Biochemist: What surface of the target does this nanobody cover?

Structural biologist: A mostly helical patch on a Streptomyces carrier domain-containing protein, with hydrophobic side chains bordered by polar and charged ones. The structures and binding outcomes here all come from computation, not experiment.

Biochemist: These are the sequences, each numbered sequentially, without an antibody numbering scheme.

Target: MTTGPLTGGTTEAGTTAADAAGPYPARIAELWSAALGTPVTAAGHDFFADGGDSFQAALATATVRREWGLEITVQLLIDHPVLREYAERVARLVDER

Starting nanobody: QVQLVESGGGLVQAGGSLRLSCAASGRTSSIDYLAWFRQAPGKEREFVAAVSRGGKTYYADSVKGRFTISRDNAKNTVFLQMNSLKPEDTAVYYCAAFVFYIAGGILNVDIYWGQGTQVTVSS

Here is the predicted structure of the unmutated complex.
Amino acid sequence: MTTGPLTGGTTEAGTTAADAAGPYPARIAELWSAALGTPVTAAGHDFFADGGDSFQAALATATVRREWGLEITVQLLIDHPVLREYAERVARLVDER
Amino acid sequence: QVQLVESGGGLVQAGGSLRLSCAASGRTSSIDYLAWFRQAPGKEREFVAAVSRGGKTYYADSVKGRFTISRDNAKNTVFLQMNSLKPEDTAVYYCAAFVFYIAGGILNVDIYWGQGTQVTVSS
């Protein structure tokens, strides 16, 4: 007998799991890689220190906005340029919607 | 505030070339970057190439060495020379204008889009 929680779409939809974060760091790494034209694989990757510029930051921001329906600006990436920190902020914003 | 009109799309055989043009009008002095994106059926719109007001260029890995972007600032026009075309280059190509500005101490960017021009590369 399966006694685990079958909380329907809520648990499995991922709408409540800010601390589980879903796949935010991995997916954001893919979006950053596309904007930068180089692979982003490390959670400690710094968007600007490793060669990103303001245009590429605008590209990355636009794709993150679209991916999760967020009202963010490029300033979020400027303020949190390290992948792990940026992903944590995005996850929090998704949960707060 | 910015309008963009693409032209130059069409049908071409693999290995062929096309040159896209995009004319900007309206508040064109505010445009910091002109860019090309593309969207294939069933796929997300993806970045292709961009050029700054000062002439710095950017390319997606998939088009480097085959596509060349250029900009005529006096005419507010951006071009995309597409050589060695492949079937996977088939898409609607969109021109975009990026406008950076500060409001309330926060850096913002507006992106203006054209209506697109179809490029079809047959094998």

What does the replacement A50T do in the nanobody's CDR2?

Structural biologist: It is expected to reduce affinity sharply. A50 rests against the target's F55, whereas the threonine mutant has no reliable modelled pose, so contacts cannot tell us why. The starting sequence remains the working design.

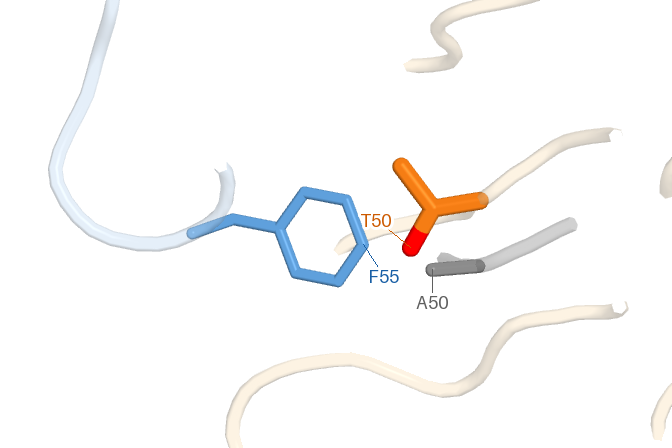
A50T beside the target's F55, with the old side chain gray, the new one orange and target residues blue. Here and below, any dashes link polar atoms that lie close in one sampled model; the description keeps to bonds found in a majority of the models.

Biochemist: And N108D, in CDR3?

Structural biologist: Predicted affinity stays about the same. The asparagine only grazes the target's T73. Aspartate packs against it, forms a salt bridge with R65 and hydrogen-bonds to the V74 backbone. The cost of stripping water from a charge may offset those gains, and N108 stays.

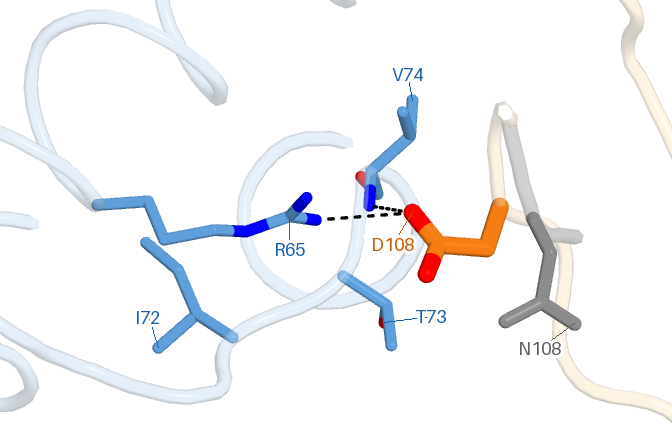
N108D with the target's R65, I72, T73 and V74.

Biochemist: What about Y58N/L107I?

Structural biologist: That pair is expected to reduce affinity. In CDR2, asparagine keeps the tyrosine's hydrogen bond to the target's D53 and its contact with F55, but stops packing against D53 and Q56. In CDR3, isoleucine preserves the leucine's contacts with the target's V74, Q75 and I78. The missing ring is the likelier cause, though the replacements come together.

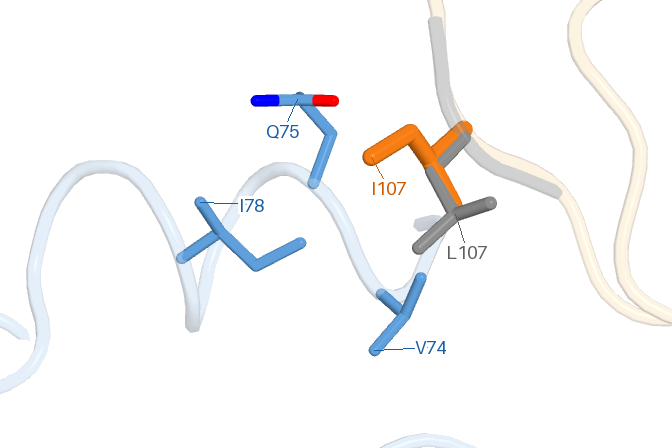
L107I with the target's V74, Q75 and I78.

Biochemist: How does F98I/V109T fare in CDR3?

Structural biologist: A large reduction in affinity is expected. F98 spans the target's F55, A58 and L59, while isoleucine reaches only F55. Threonine also loosens the contact V109 makes with the target's A58. Both changes plausibly weaken the hydrophobic packing.

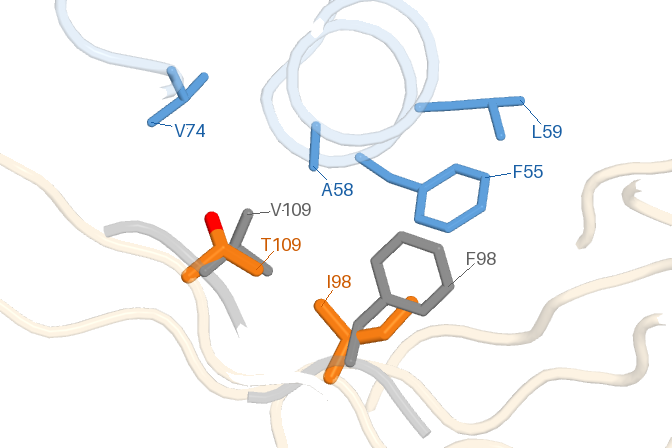
F98I/V109T with the target's F55, A58, L59 and V74.

Biochemist: And Y58S by itself?

Structural biologist: It is expected to reduce affinity greatly, and no dependable pose emerges. Serine is presumably too short to replace a ring that lies across the target's D53, F55 and Q56.

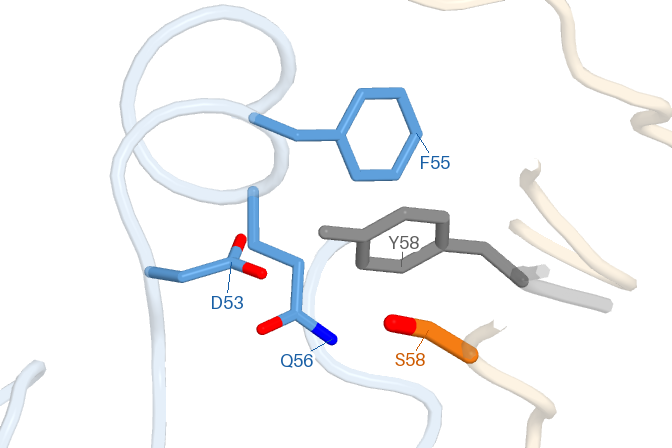
Y58S with the target's D53, F55 and Q56.

Biochemist: What happens with F98W/G105L, both in CDR3?

Structural biologist: Expected affinity drops steeply. Tryptophan meets the same target residues as phenylalanine, and leucine, like glycine, merely brushes the target's Q75. The nanobody's V109 does lose its packing on the target's A58. Extra bulk or lost glycine flexibility might distort the loop, but the contacts don't settle which.

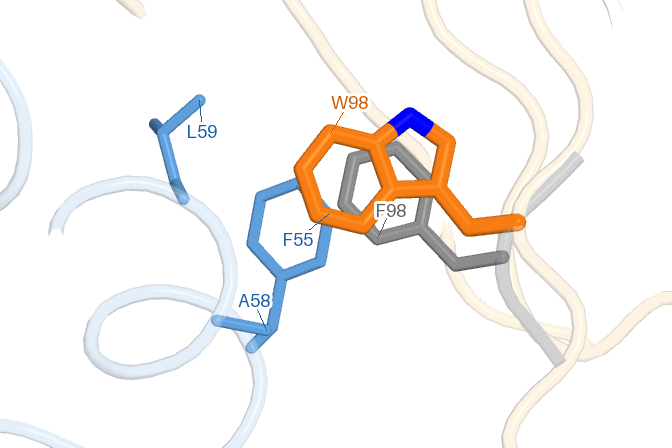
F98W with the target's F55, A58 and L59.

Biochemist: Does N108H make a difference?

Structural biologist: Little change in affinity is expected. Histidine skims the target's T73 just as asparagine does, although the neighbouring V109 gains contact with the target's V74. We keep the starting sequence.

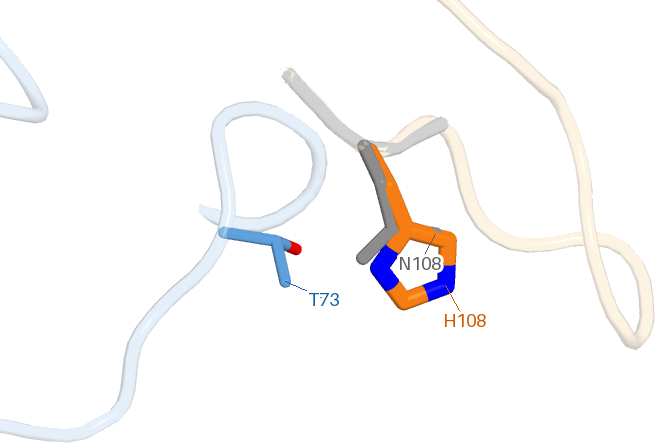
N108H beside the target's T73.

Biochemist: What about A103S/V109F in the same loop?

Structural biologist: This mutant is expected to enhance affinity, and it becomes the working design. Valine packs only on the target's A58, but phenylalanine extends over A58, T61, A62, R65 and V74. The nanobody's N108 now also hydrogen-bonds to R65 and packs on T73. Position 103 makes no lasting contact either way, so the ring covering more surface is the probable, though not isolated, cause.

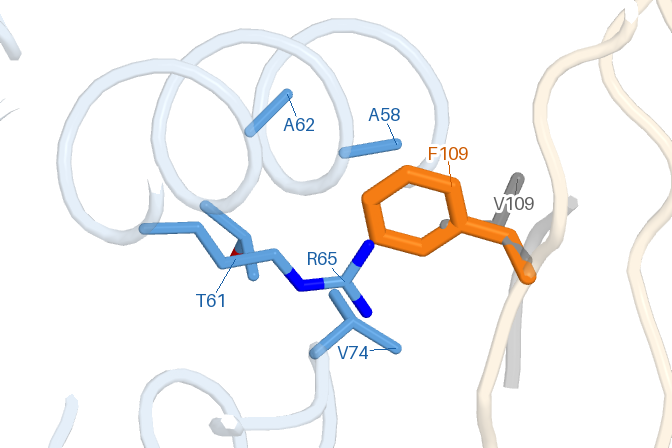
V109F with the target's A58, T61, A62, R65 and V74.

Biochemist: On that background, what does Y58S/N108G do?

Structural biologist: It is expected to reduce affinity severely. Serine gives up the tyrosine's contacts with the target's D53 and Q56 and hardly reaches F55. Glycine loses the hydrogen bond to the target's R65 and most contact with T73. Y58S does badly alone, so the glycine's share is unclear.

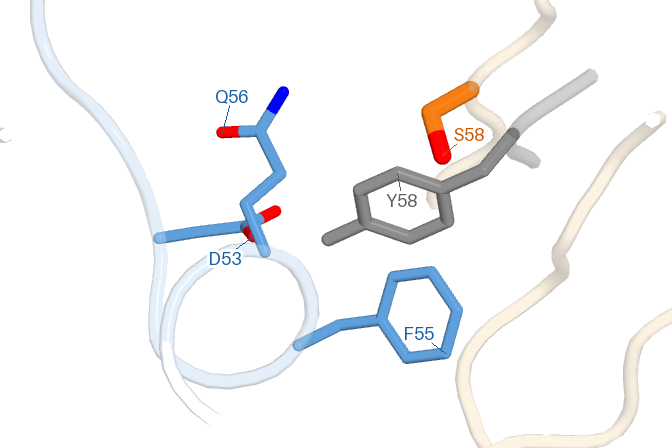
Y58S with the target's D53, F55 and Q56.

Biochemist: And I106S/F109H in CDR3?

Structural biologist: Here a major reduction in affinity is predicted. Serine keeps the isoleucine's contact with the target's Q75 but loses T73. Histidine holds the target's A58 and T61 while releasing A62, R65 and V74, suggesting that a smaller, polar ring suits this patch poorly. The N108 hydrogen bond to R65 also goes, and the nanobody's R45 sits near the target's like-charged R66.

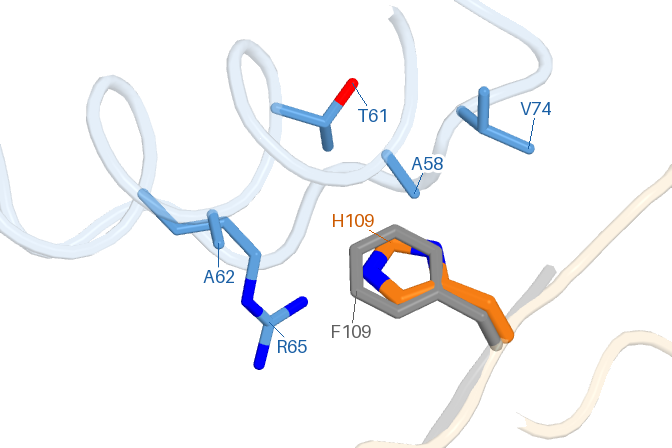
F109H with the target's A58, T61, A62, R65 and V74.

Biochemist: What if one ring loses a hydroxyl and another gains one, in Y33F/F98Y?

Structural biologist: That is expected to reduce affinity. In CDR1, phenylalanine still packs on the target's F55 but loses the hydrogen bond Y33 makes to S54 in the working design. Y98 keeps the contacts with the target's F55 and A58, perhaps at the price of burying a polar group. Either could be responsible.

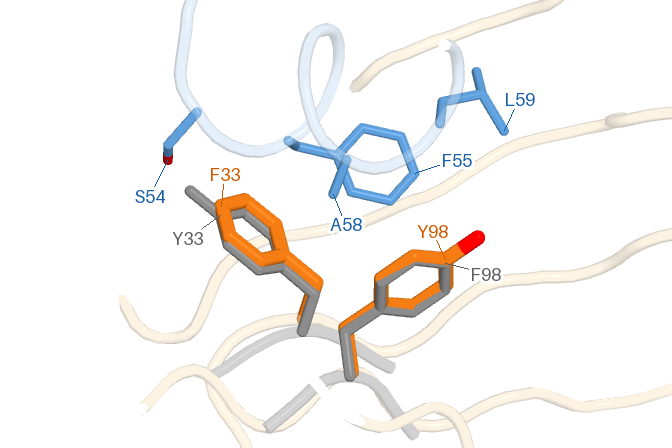
Y33F/F98Y with the target's S54, F55, A58 and L59.

Biochemist: How about A50Y/K56Q in CDR2?

Structural biologist: Affinity is expected to hold roughly level, so the working design stands. Y50 keeps contact with the target's F55 and adds a hydrogen bond to D53, while the nanobody's A35 and F37 also gain contact with F55. However, Q56 in the nanobody loses the lysine's salt bridge to D53, Y58 lets go of D53, and F47 leaves the target's L59. The exchange seems to balance. Since tyrosine fits here, size alone is unlikely to explain the A50T result.

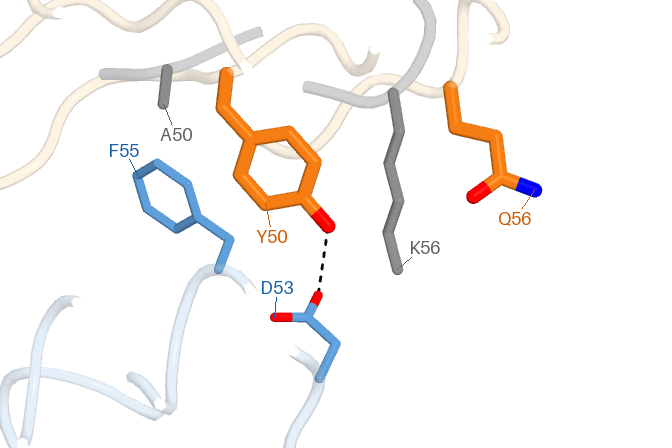
A50Y/K56Q with the target's D53 and F55.

Biochemist: What is the outcome for G54D/Y58W, also in CDR2?

Structural biologist: Enhanced affinity is expected, and both replacements join the working design. Tryptophan, like tyrosine, hydrogen-bonds to the target's D53 and packs on D53, F55 and Q56. The nanobody's position 54 has no stable contact before or after. A broader ring may cover that surface better, but the contacts don't explain the gain or apportion it.

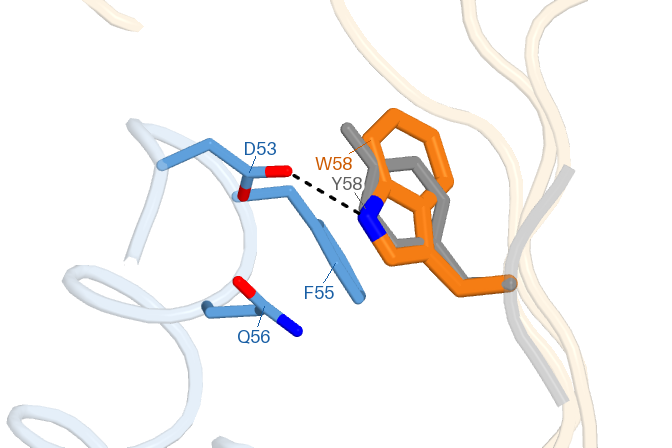
Y58W with the target's D53, F55 and Q56.

Biochemist: And L107A in CDR3?

Structural biologist: It is expected to enhance affinity, so it is carried forward. Alanine gives up the leucine's packing on the target's V74 but retains the backbone hydrogen bonds with Q75. Meanwhile, the nanobody's N108 gains a hydrogen bond to the V74 backbone, and F100 packs on the target's S54. A smaller side chain may let the loop settle more snugly.

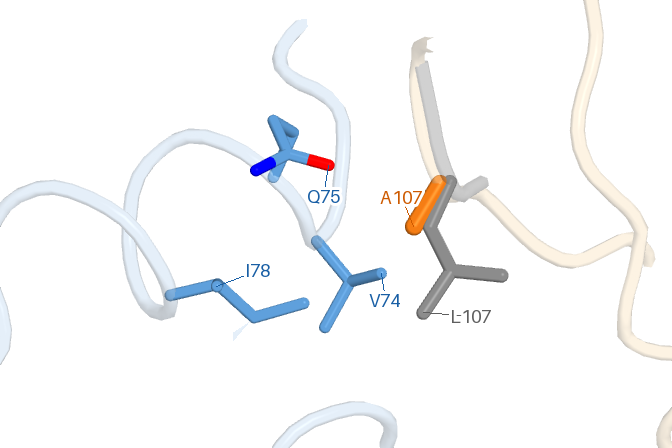
L107A with the target's V74, Q75 and I78.

Biochemist: What does W58Y/I106P do?

Structural biologist: Predicted affinity is strongly reduced. Tyrosine keeps the tryptophan's partners, but proline loses the isoleucine's packing on the target's T73 and Q75. A107 trades its bonds with Q75 for one with the V74 backbone, N108 releases the target's R65, and the framework's E44 pairs with the target's R27. Proline's rigid backbone may pull the loop out of register.

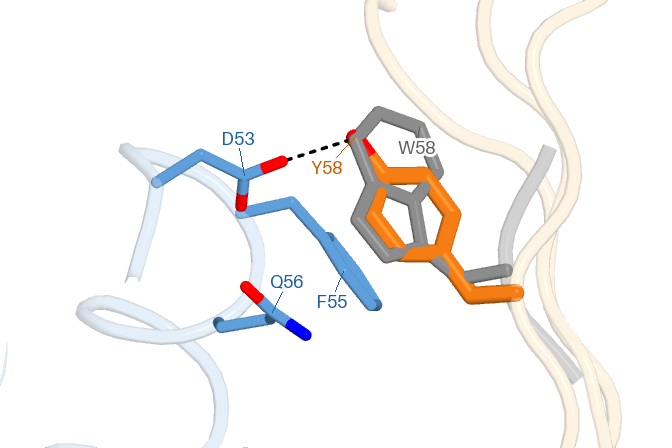
W58Y with the target's D53, F55 and Q56.

Biochemist: And K56Y/F109L?

Structural biologist: This pair is expected to reduce affinity drastically, and it yields no trustworthy pose. It removes both the lysine that pairs with the target's D53 and the ring lying between the target's A58 and V74. Without a pose, I can't separate their effects.

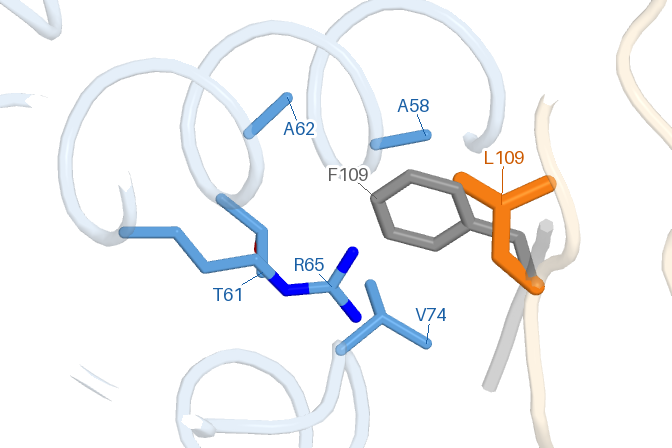
F109L, laid onto the working design's pose, with the target's A58, T61, A62, R65 and V74.

Biochemist: What about W58Y/I106L?

Structural biologist: No real shift in affinity is expected, and the working design is unchanged. Tyrosine again keeps the tryptophan's contacts. Leucine packs on the target's Q75 but not T73, while the nanobody's Y33 regains a hydrogen bond to the target's S54. This points to proline as the problem in W58Y/I106P, and cautions against crediting tryptophan alone for the earlier gain.

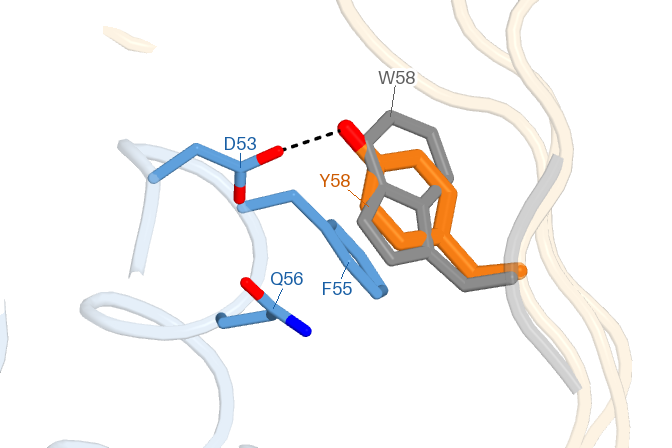
W58Y with the target's D53, F55 and Q56.

Biochemist: Which design comes out best overall?

Structural biologist: The one carrying G54D/Y58W/A103S/L107A/V109F. Its predicted affinity is far greater than that of the starting nanobody, and its interface is modelled with confidence.

Final nanobody: QVQLVESGGGLVQAGGSLRLSCAASGRTSSIDYLAWFRQAPGKEREFVAAVSRDGKTWYADSVKGRFTISRDNAKNTVFLQMNSLKPEDTAVYYCAAFVFYISGGIANFDIYWGQGTQVTVSS

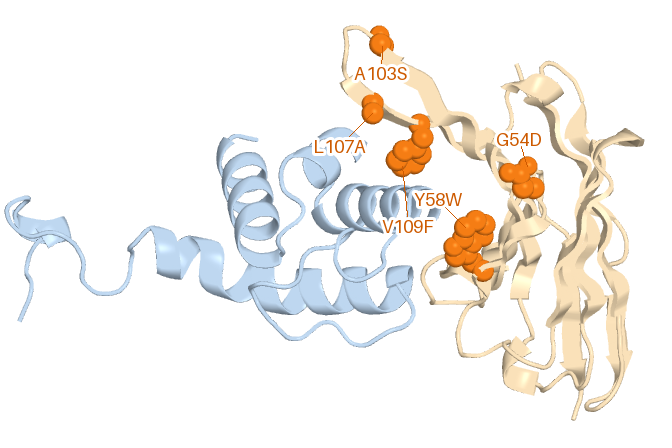
The final complex, with the target pale blue, the nanobody pale orange and side chains that differ from the start as orange spheres.

Biochemist: So what does this target want from a binder?

Structural biologist: The predictions favor an aromatic enclosure for the target's F55, built from the nanobody's Y33, F47, W58 and F98 together with A50, while the framework's F37 and F47 cover L59. Position 58 does best with tryptophan or tyrosine, which can both pack and hydrogen-bond to the target's D53. K56 and E44 supply salt bridges to the target's D53 and R66, though the first appears replaceable when Y50 is present.

In CDR3, they favor phenylalanine at 98 and 109, with F100 alongside, covering the surface around the target's A58. An aliphatic side chain suits 106, and alanine suits 107, where the backbone holds the target's Q75. Position 108 takes asparagine, with aspartate or histidine tolerated in the starting design.

They argue against threonine at 50, small polar residues at 58 and proline at 106. Replacing the phenylalanine at 98 or 109 also looks risky, although that evidence comes from paired replacements.